# Editing a nanobody against a DUF86 domain-containing protein

The target is a DUF86 domain-containing protein from a Bacillota bacterium: MTPEEYTQTVKTFNEYLDRMNTAVEHICEDLQESDYQELNMTMPAVVEGLAWIYEAATEFVRLGKIEAGEFHSFEGLVGNLGEAMENHDYLLLHDLMEFELIPLLKRFKIVDDQIN

The starting nanobody, numbered sequentially along its chain, is: QVQLVETGGGLVQTGGSLRLSCKASGRSINPYDMGWFRQAPGKERDFVAKISYNGRSTTYADSVKGRFTISRDNASNMVYLLMNNLKPEDTAVYYCAAELAVSPPNRRGNTPDYWGQGTQVTVSS

Folding the sequences together gives this model.
Amino acid sequence: MTPEEYTQTVKTFNEYLDRMNTAVEHICEDLQESDYQELNMTMPAVVEGLAWIYEAATEFVRLGKIEAGEFHSFEGLVGNLGEAMENHDYLLLHDLMEFELIPLLKRFKIVDDQIN
Amino acid sequence: QVQLVETGGGLVQTGGSLRLSCKASGRSINPYDMGWFRQAPGKERDFVAKISYNGRSTTYADSVKGRFTISRDNASNMVYLLMNNLKPEDTAVYYCAAELAVSPPNRRGNTPDYWGQGTQVTVSS
């Protein structure tokens, strides 16, 4: 992987994390107000996006840019989100998204190794 | 649900200008990429313009570059299409569309999640 390819891959990954967090924040607002009307439309898209993040993060784990423990926490969190949706546990879904998913995705952002 | 209602269409002479507005209701447009599409009689619906959820990226069909400008105002839940130098071939029903921005980078631009009812733009010679 050339430096240019790495830089573009990091840019794409980090920009997508920002998109996902914006969408998740929107969902958290809906859940806080007990508004479940969009969930059937939005959650499948969120799951697809989390799967893409999973695949991309595997490469950054291999490169030592994401810690394996953080990656395993992400795997576990995605499973817990799925269970909350299956059980219609919307209070848990909100808490998982706001207090675990959003902070974790912020920690996934790749910080350039170059000097600030 | 997001409901999208377009306004500002009408009859205009070649070389004229129109500004289309799209009012969203029911939900904030903040997490959505927003776009405009158009459909001429007997043709498929064609892409016109798209603006990213945060307003930082815009994309235009080649046929409208330099003449049309898309913008969004998230605070008022509005999307706009300023159309300058209109031509007869711009005659179409114009649709506002929304796509949840979480679509993965390699799949973006497939099918918008929500569509407006459309507004007619007719450009006379």
């Amino acid at each position: 992987m050339t430096p240019e390819e790495y830089t573009q891959t990091v840019k794409t990954f980090n920009e997508y994390l920002d998109r996902m967090n914006t969408a998740v924040e929107h969902i958290c607002e809906d859940l806080q107000e007990s508004d479940y009307q969009e969930l059937n439309m939005t959650m499948p898209a969120v799951v697809e996006g989390l799967a893409w993040i999973y695949e991309a993060a595997t490469e950054f784990v291999r490169l030592g840019k994401i810690e394996a423990g953080e990656f395993h926490s992400f795997e576990g969190l995605v499973g817990n989100l799925g269970e909350a949706m299956e059980n219609h546990d919307y209070l848990l879904l909100h808490d998982l998204m706001e207090f675990e998913l959003i902070p974790l995705l912020k920690r996934f952002k790749i910080v350039d190794d170059q000097i600030n | 649900q997001v409901q999208l209602v377009e306004t500002g269409g009408g009859l205009v002479q070649t070389g004229g200008s129109l500004r289309l507005s799209c009012k969203a209701s029911g939900r904030s447009i903040n997490p959505y990429d927003m776009g405009w599409f158009r459909q001429a009689p007997g043709k498929e619906r064609d892409f016109v313009a798209k603006i990213s959820y945060n307003g930082r990226s815009t994309t235009y069909a080649d046929s409208v570059k330099g003449r049309f400008t898309i913008s969004r105002d998230n605070a008022s839940n509005m999307v706009y299409l300023l159309m300058n130098n209109l031509k007869p071939e711009d005659t179409a029903v114009y649709y506002c569309a929304a796509e949840l921005a979480v679509s993965p980078p390699n799949r973006r631009g497939n099918t918008p999640d929500y569509w407006g009812q459309g507004t007619q733009v007719t450009v006379s010679s």

Every structure and every verdict on binding here is computed rather than measured.

## Step 1: p.Tyr53His

What happens when histidine replaces Tyr53 in the binder's CDR2 loop? Predicted binding is reduced, so the starting design remains the parent, the design on which the next edits are made. Tyr53 rests against target Arg19 and Thr22. The variant cannot be placed reliably on the target, leaving histidine's contacts unknown.

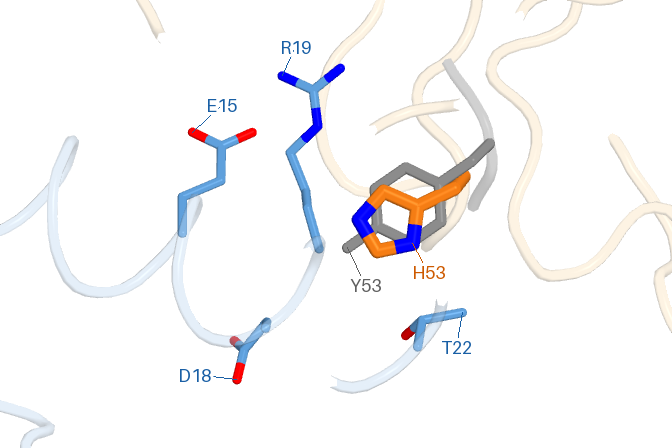
The p.Tyr53His site, with the old side chain gray, the new one orange, and target Glu15, Asp18, Arg19 and Thr22 blue. Throughout, dashed lines are the polar contacts of just the one model drawn; some don't hold up in repeat predictions, and the text doesn't count them.

## Step 2: p.Asn30Asp and p.Tyr53Pro

How does proline at 53 fare alongside aspartate at 30 in CDR1? The pair ranks higher and becomes the parent. Neither new side chain offers an obvious reason: binder Asp30 has no stable partner, and Pro53 only grazes target Arg19.

Elsewhere, binder Leu100 and Val102 gain packing against target Ala23 and Val46, respectively. Target Arg19 trades its salt bridge with binder Asp33 for a backbone hydrogen bond with binder Ser103. This step alone cannot credit either edit.

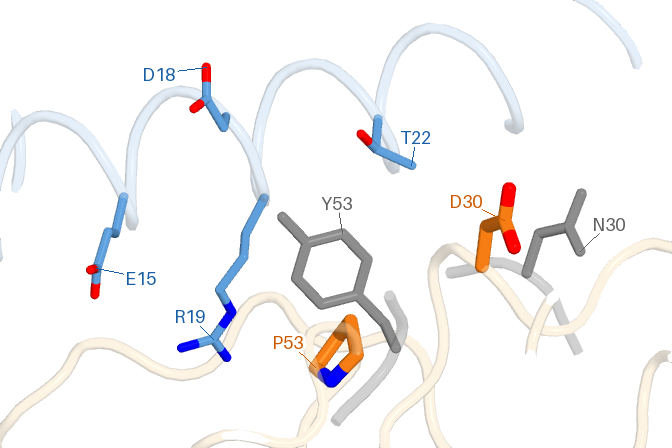
The p.Tyr53Pro and p.Asn30Asp edits, with target Glu15, Asp18, Arg19 and Thr22.

## Step 3: p.Tyr32Asn and p.Ser103Asp

What if CDR1 takes asparagine at 32 and CDR3 takes aspartate at 103? The pair is predicted to be strongly deleterious and is dropped. In the parent, Tyr32 packs against and hydrogen-bonds to target His26 and Glu38, while Ser103 bonds to target Arg19. The variant has no dependable pose, and either the lost ring or the added charge could be responsible.

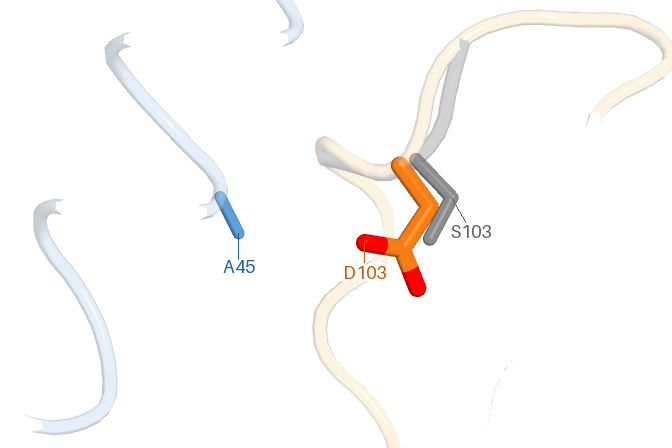
The p.Ser103Asp edit beside target Ala45.

## Step 4: p.Pro104Val

What does valine do in place of CDR3's Pro104? The edit is predicted to be roughly neutral, and the parent keeps proline. Both residues lie against target Glu48 and Trp52, suggesting that either compact, nonpolar side chain can cover this patch in the current parent.

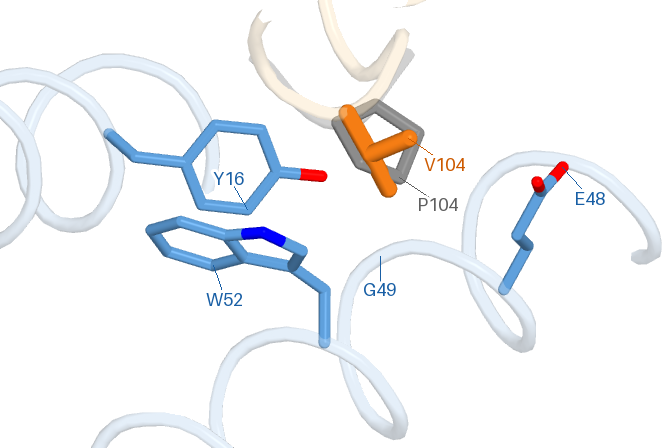
The p.Pro104Val edit among target Tyr16, Glu48, Gly49 and Trp52.

## Step 5: p.Pro31Thr and p.Pro105Val

How does the binder respond to threonine at 31 in CDR1 and valine at 105 in CDR3? It ranks far lower, so both prolines stay. Binder Pro31 meets target His26, and binder Pro105 nestles among target Thr12, Tyr16 and Trp52. Proline both stiffens a loop and packs well against aromatic rings. Either role may matter, but the variant's placement is too uncertain to tell.

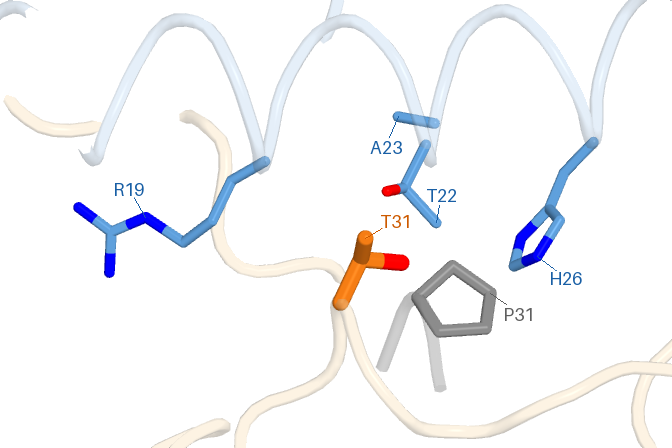
The p.Pro31Thr edit with target Arg19, Thr22, Ala23 and His26.

## Step 6: p.Asp30Asn and p.Val102Trp

What follows from restoring Asn30 while putting tryptophan at 102 in CDR3? Predicted binding is greatly reduced, and the parent stands. Binder Val102 makes a backbone hydrogen bond to target Tyr16 and fits against target Met20, Ala45 and Val46. No reliable pose emerges for the variant. Tryptophan may overfill this hydrophobic site, although reversing the edit at 30 could also contribute.

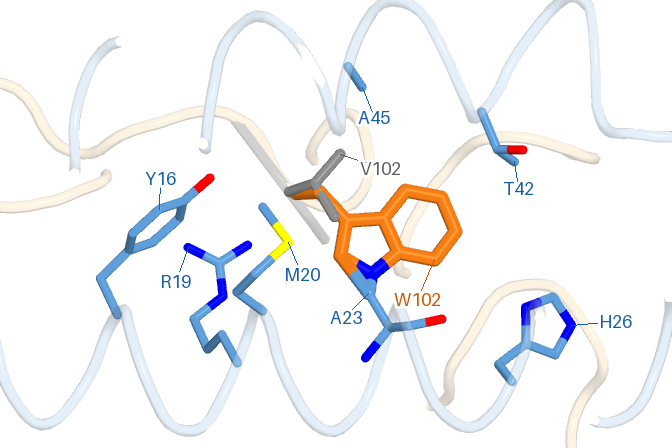
The p.Val102Trp edit amid target residues including Tyr16, Met20, Ala23 and Ala45.

## Step 7: p.Tyr32Leu and p.Asn106Val

What about two aliphatic residues, leucine at 32 and valine at 106 in CDR3? Together they are predicted to weaken binding sharply, and neither is kept. Leucine cannot reproduce tyrosine's side-chain hydrogen bonds to target His26 and Glu38, while binder Asn106 only brushes target Trp52. The variant has no trustworthy pose, and the two effects cannot be separated.

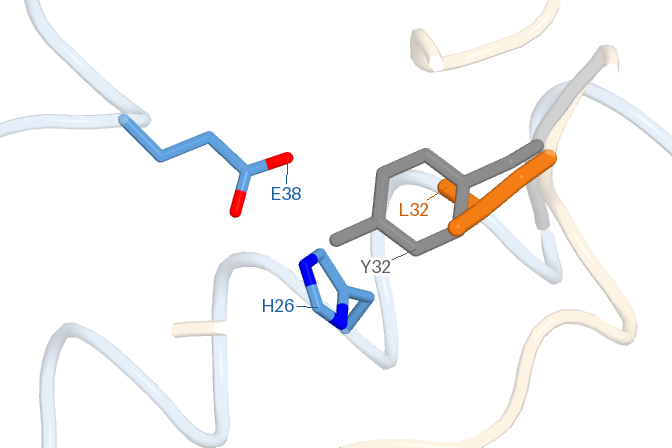
The p.Tyr32Leu edit, with the variant laid onto the parent's pose near target His26 and Glu38.

## Step 8: p.Pro104Asn

How does asparagine compare with proline at 104? It ranks lower and is set aside. Asn104 loses the packing against target Glu48 and Trp52 that both proline and valine provide, which suggests a preference for nonpolar surface here. Farther away, binder Arg27 and Tyr32 lose contact with target His26, although binder Asp33 regains its salt bridge.

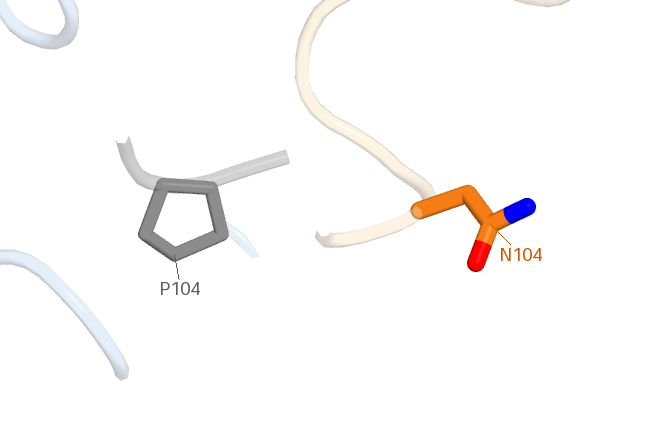
The p.Pro104Asn edit, with the parent laid onto the variant's pose.

## Step 9: p.Asn106Trp

What does tryptophan at 106 do on its own? The edit is predicted to be highly deleterious, so Asn106 remains. The asparagine makes only glancing contact with target Trp52, yet replacing it leaves no convincing bound arrangement. A lightly contacting position may still lack room for a large ring, or may help shape its loop.

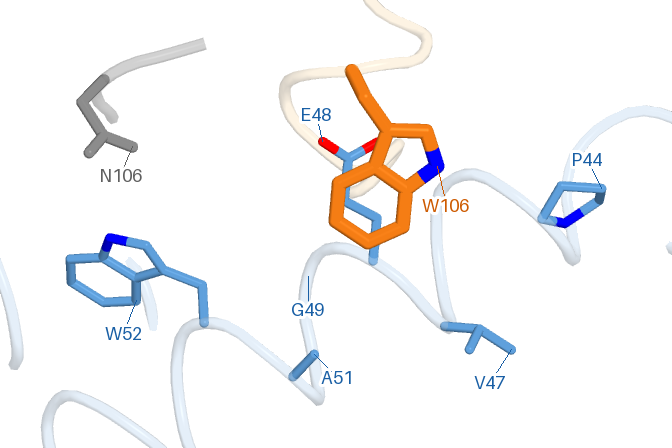
The p.Asn106Trp variant laid onto the parent's pose, near target residues including Val47, Glu48 and Trp52.

## Step 10: p.Tyr32His and p.Val102Ile

How do histidine at 32 and isoleucine at 102 fare together? The variant ranks far lower and is discarded. Ile102 keeps valine's backbone bond and hydrophobic partners, whereas His32 loses tyrosine's hold on target His26 and Glu38. That points toward position 32, but other contacts shift too, and isoleucine's extra bulk cannot be ruled out.

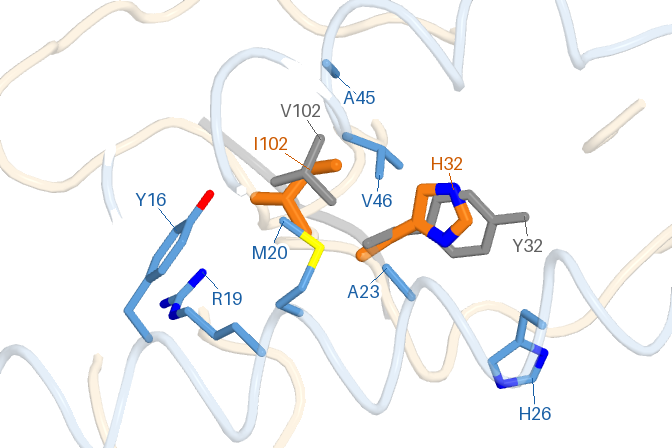
The p.Val102Ile and p.Tyr32His edits with target residues including Tyr16, Met20, His26, Ala45 and Val46.

## Step 11: p.Ser103Tyr

What happens when Ser103 becomes tyrosine? Predicted binding is improved, and this variant becomes the parent. Position 103 gives up its backbone hydrogen bond to target Arg19 and instead packs against target Ala45, whose methyl group plausibly suits an aromatic ring.

Other shifts may contribute. Binder Asp33 recovers its salt bridge to target Arg19, and binder Arg27 settles against target Glu38. Target His26 now meets binder Asp30 in place of binder Arg27 and Tyr32.

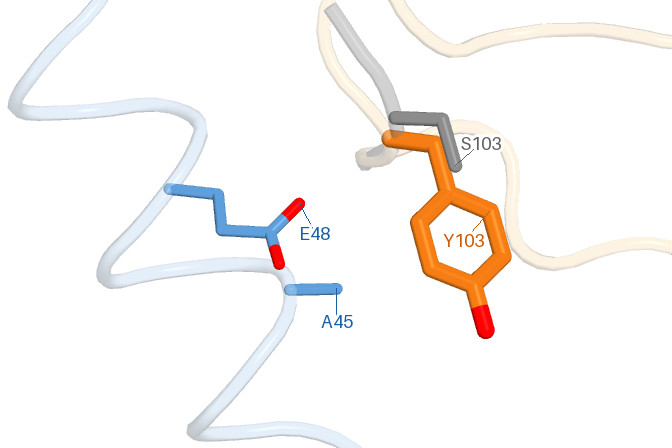
The p.Ser103Tyr edit beside target Ala45 and Glu48.

## Step 12: p.Asn106Gly and p.Asn110Gln

What if CDR3 takes glycine at 106 and glutamine at 110? The pair is predicted to weaken binding greatly and is not carried forward. In this parent Asn106 leans on target Trp52, a contact that glycine loses. Neither residue at 110 engages the target consistently. Lost packing or a looser loop at 106 is the likelier cause, though that edit is not isolated.

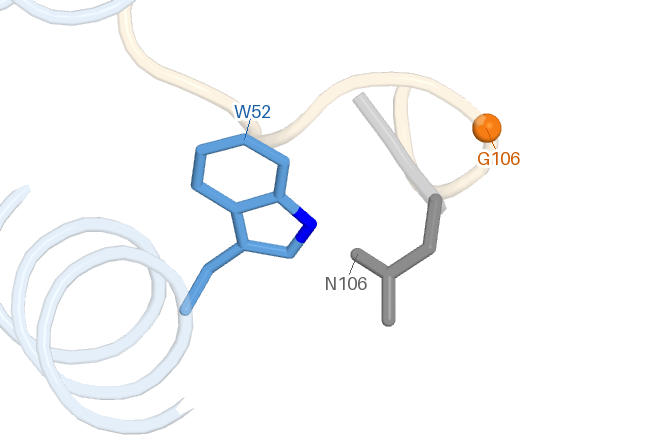
The p.Asn106Gly edit next to target Trp52.

## Step 13: p.Pro31Val and p.Tyr103Ser

How does valine at 31 combine with a return to serine at 103? The combination ranks lower, leaving the parent in place. Val31 still meets target His26, but Ser103 loses the packing against target Ala45 and only skims target Tyr16. Undoing step 11 could explain the decline, so valine's own effect remains unclear.

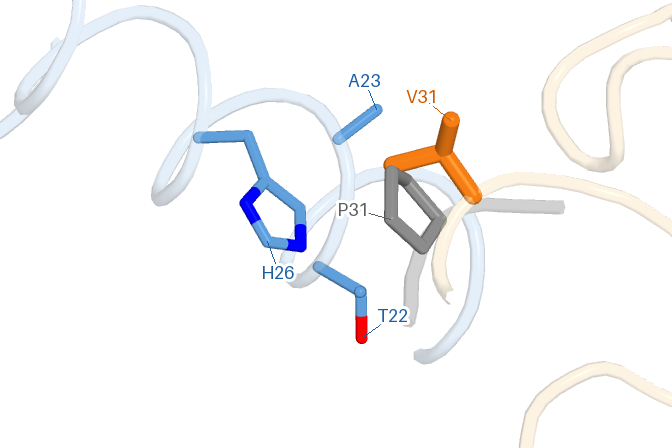
The p.Pro31Val edit with target Thr22, Ala23 and His26.

## Step 14: p.Tyr32Asp and p.Tyr114Arg

What comes of two charged residues, aspartate at 32 and arginine at 114 in CDR3? Predicted binding is reduced, and both tyrosines stay. Each lightly touches target Glu38, with Tyr114 also reaching target Met41, whereas neither replacement holds a contact. Binder Arg27 also loses its salt bridge to target Asp30. Repulsion between the new aspartate and this acidic patch is one possible contributor.

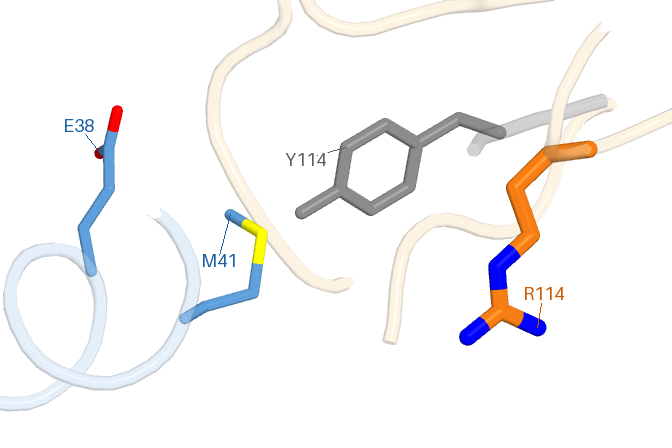
The p.Tyr114Arg edit near target Glu38 and Met41.

## Step 15: p.Pro104Val

How does valine at 104 fare now that its neighbour is Tyr103? This time it is predicted to be deleterious, and proline is retained. Pro104 now covers target Gly49 as well as Glu48 and Trp52, while valine reaches only the latter two. Binder Ala101 also loses its backbone hydrogen bond to target Arg19. The contrast with step 4 suggests a closer-fitting loop, and shows that an edit's predicted effect depends on its parent.

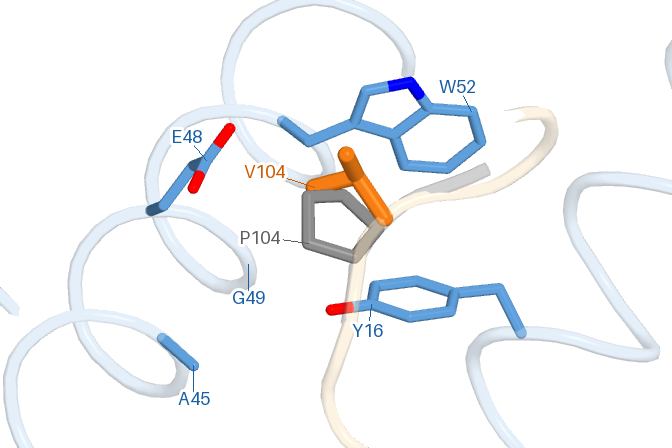
The p.Pro104Val edit with target Tyr16, Ala45, Glu48, Gly49 and Trp52.

## Step 16: p.Asp30Ser

What does serine do in place of the binder's Asp30? It ranks lower, so aspartate stays. Both side chains lie against target His26, although binder Arg107 loses its packing against target Glu48. The local contacts do not explain the difference, but a carboxylate may complement histidine better than a hydroxyl does.

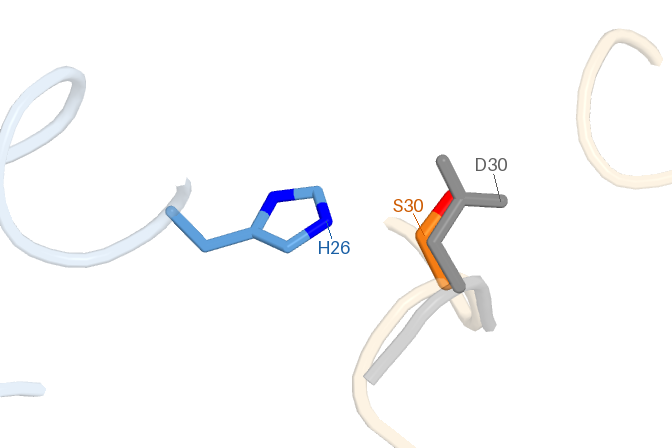
The p.Asp30Ser edit beside target His26.

## Step 17: p.Pro53Tyr

What happens when position 53 returns to tyrosine? The edit is predicted to strengthen binding and gives a new parent. Where proline scarcely reaches target Arg19, tyrosine lies against both Arg19 and Thr22, probably covering their nonpolar portions with its broad ring. In hindsight, the gain in step 2 may come from p.Asn30Asp, though the backgrounds differ.

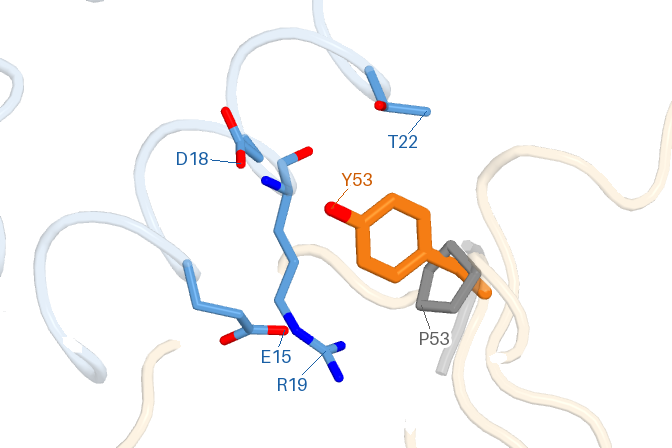
The p.Pro53Tyr edit with target Glu15, Asp18, Arg19 and Thr22.

## Step 18: p.Ser28Asn and p.Ala101Glu

How does the design respond to asparagine at 28 in CDR1 and glutamate at 101 in CDR3? It ranks far lower, and neither edit is kept. Asn28 loses serine's faint contact with target His26. Glu101 preserves the backbone hydrogen bond to target Arg19 but gains no salt bridge. These small changes do not account for so large a drop, though an unpaired charge at the interface might.

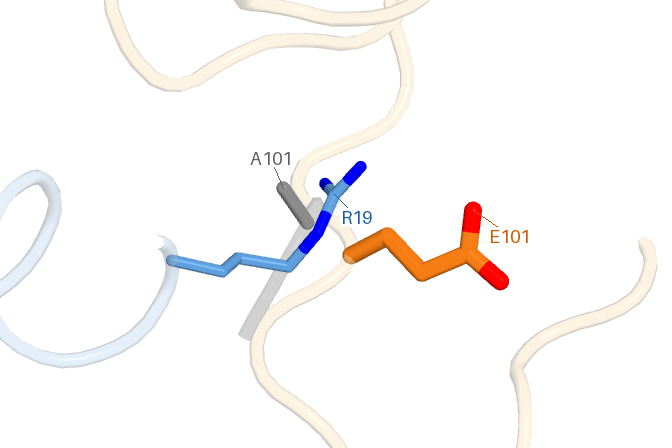
The p.Ala101Glu edit beside target Arg19.

## The final design: p.Asn30Asp and p.Ser103Tyr

The best design comes from step 17 and ranks far higher than the start, from which it differs only by p.Asn30Asp and p.Ser103Tyr. Its interface is confidently predicted.

Its sequence is: QVQLVETGGGLVQTGGSLRLSCKASGRSIDPYDMGWFRQAPGKERDFVAKISYNGRSTTYADSVKGRFTISRDNASNMVYLLMNNLKPEDTAVYYCAAELAVYPPNRRGNTPDYWGQGTQVTVSS

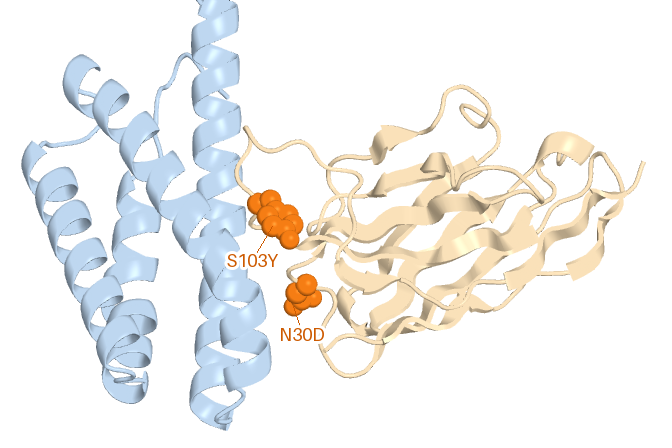
The whole final complex, with the target pale blue, the binder pale orange and the side chains that differ from the start as orange spheres.

## What this target wants from a binder

The predictions favor a closely fitted, largely nonpolar CDR3 against the target's helices. Compact Val102 sits among target Met20, Ala23, Ala45 and Val46, and aromatic Tyr103 covers target Ala45. Binder Pro104 and Pro105 both meet target Trp52, while binder Ala101 and Val102 make backbone hydrogen bonds to target Arg19 and Tyr16, respectively.

Around this core, they favor tyrosines and complementary charges. Binder Tyr53 covers target Arg19 and Thr22, binder Tyr32 hydrogen-bonds to target Glu38, and binder Asp30 and Pro31 rest against target His26. Salt bridges link binder Arg27 to target Asp30 and Glu38, binder Asp33 to target Arg19, and binder Arg107 to target Glu48, although no step edits those three binder residues.

Single edits argue against serine at binder positions 30 and 103, histidine or proline at 53, tryptophan at 106 and asparagine at 104, where valine also ranks lower once Tyr103 is present. Paired edits give less certain warnings against replacing Tyr32 or Pro105, enlarging Val102 or placing a negative charge at 101.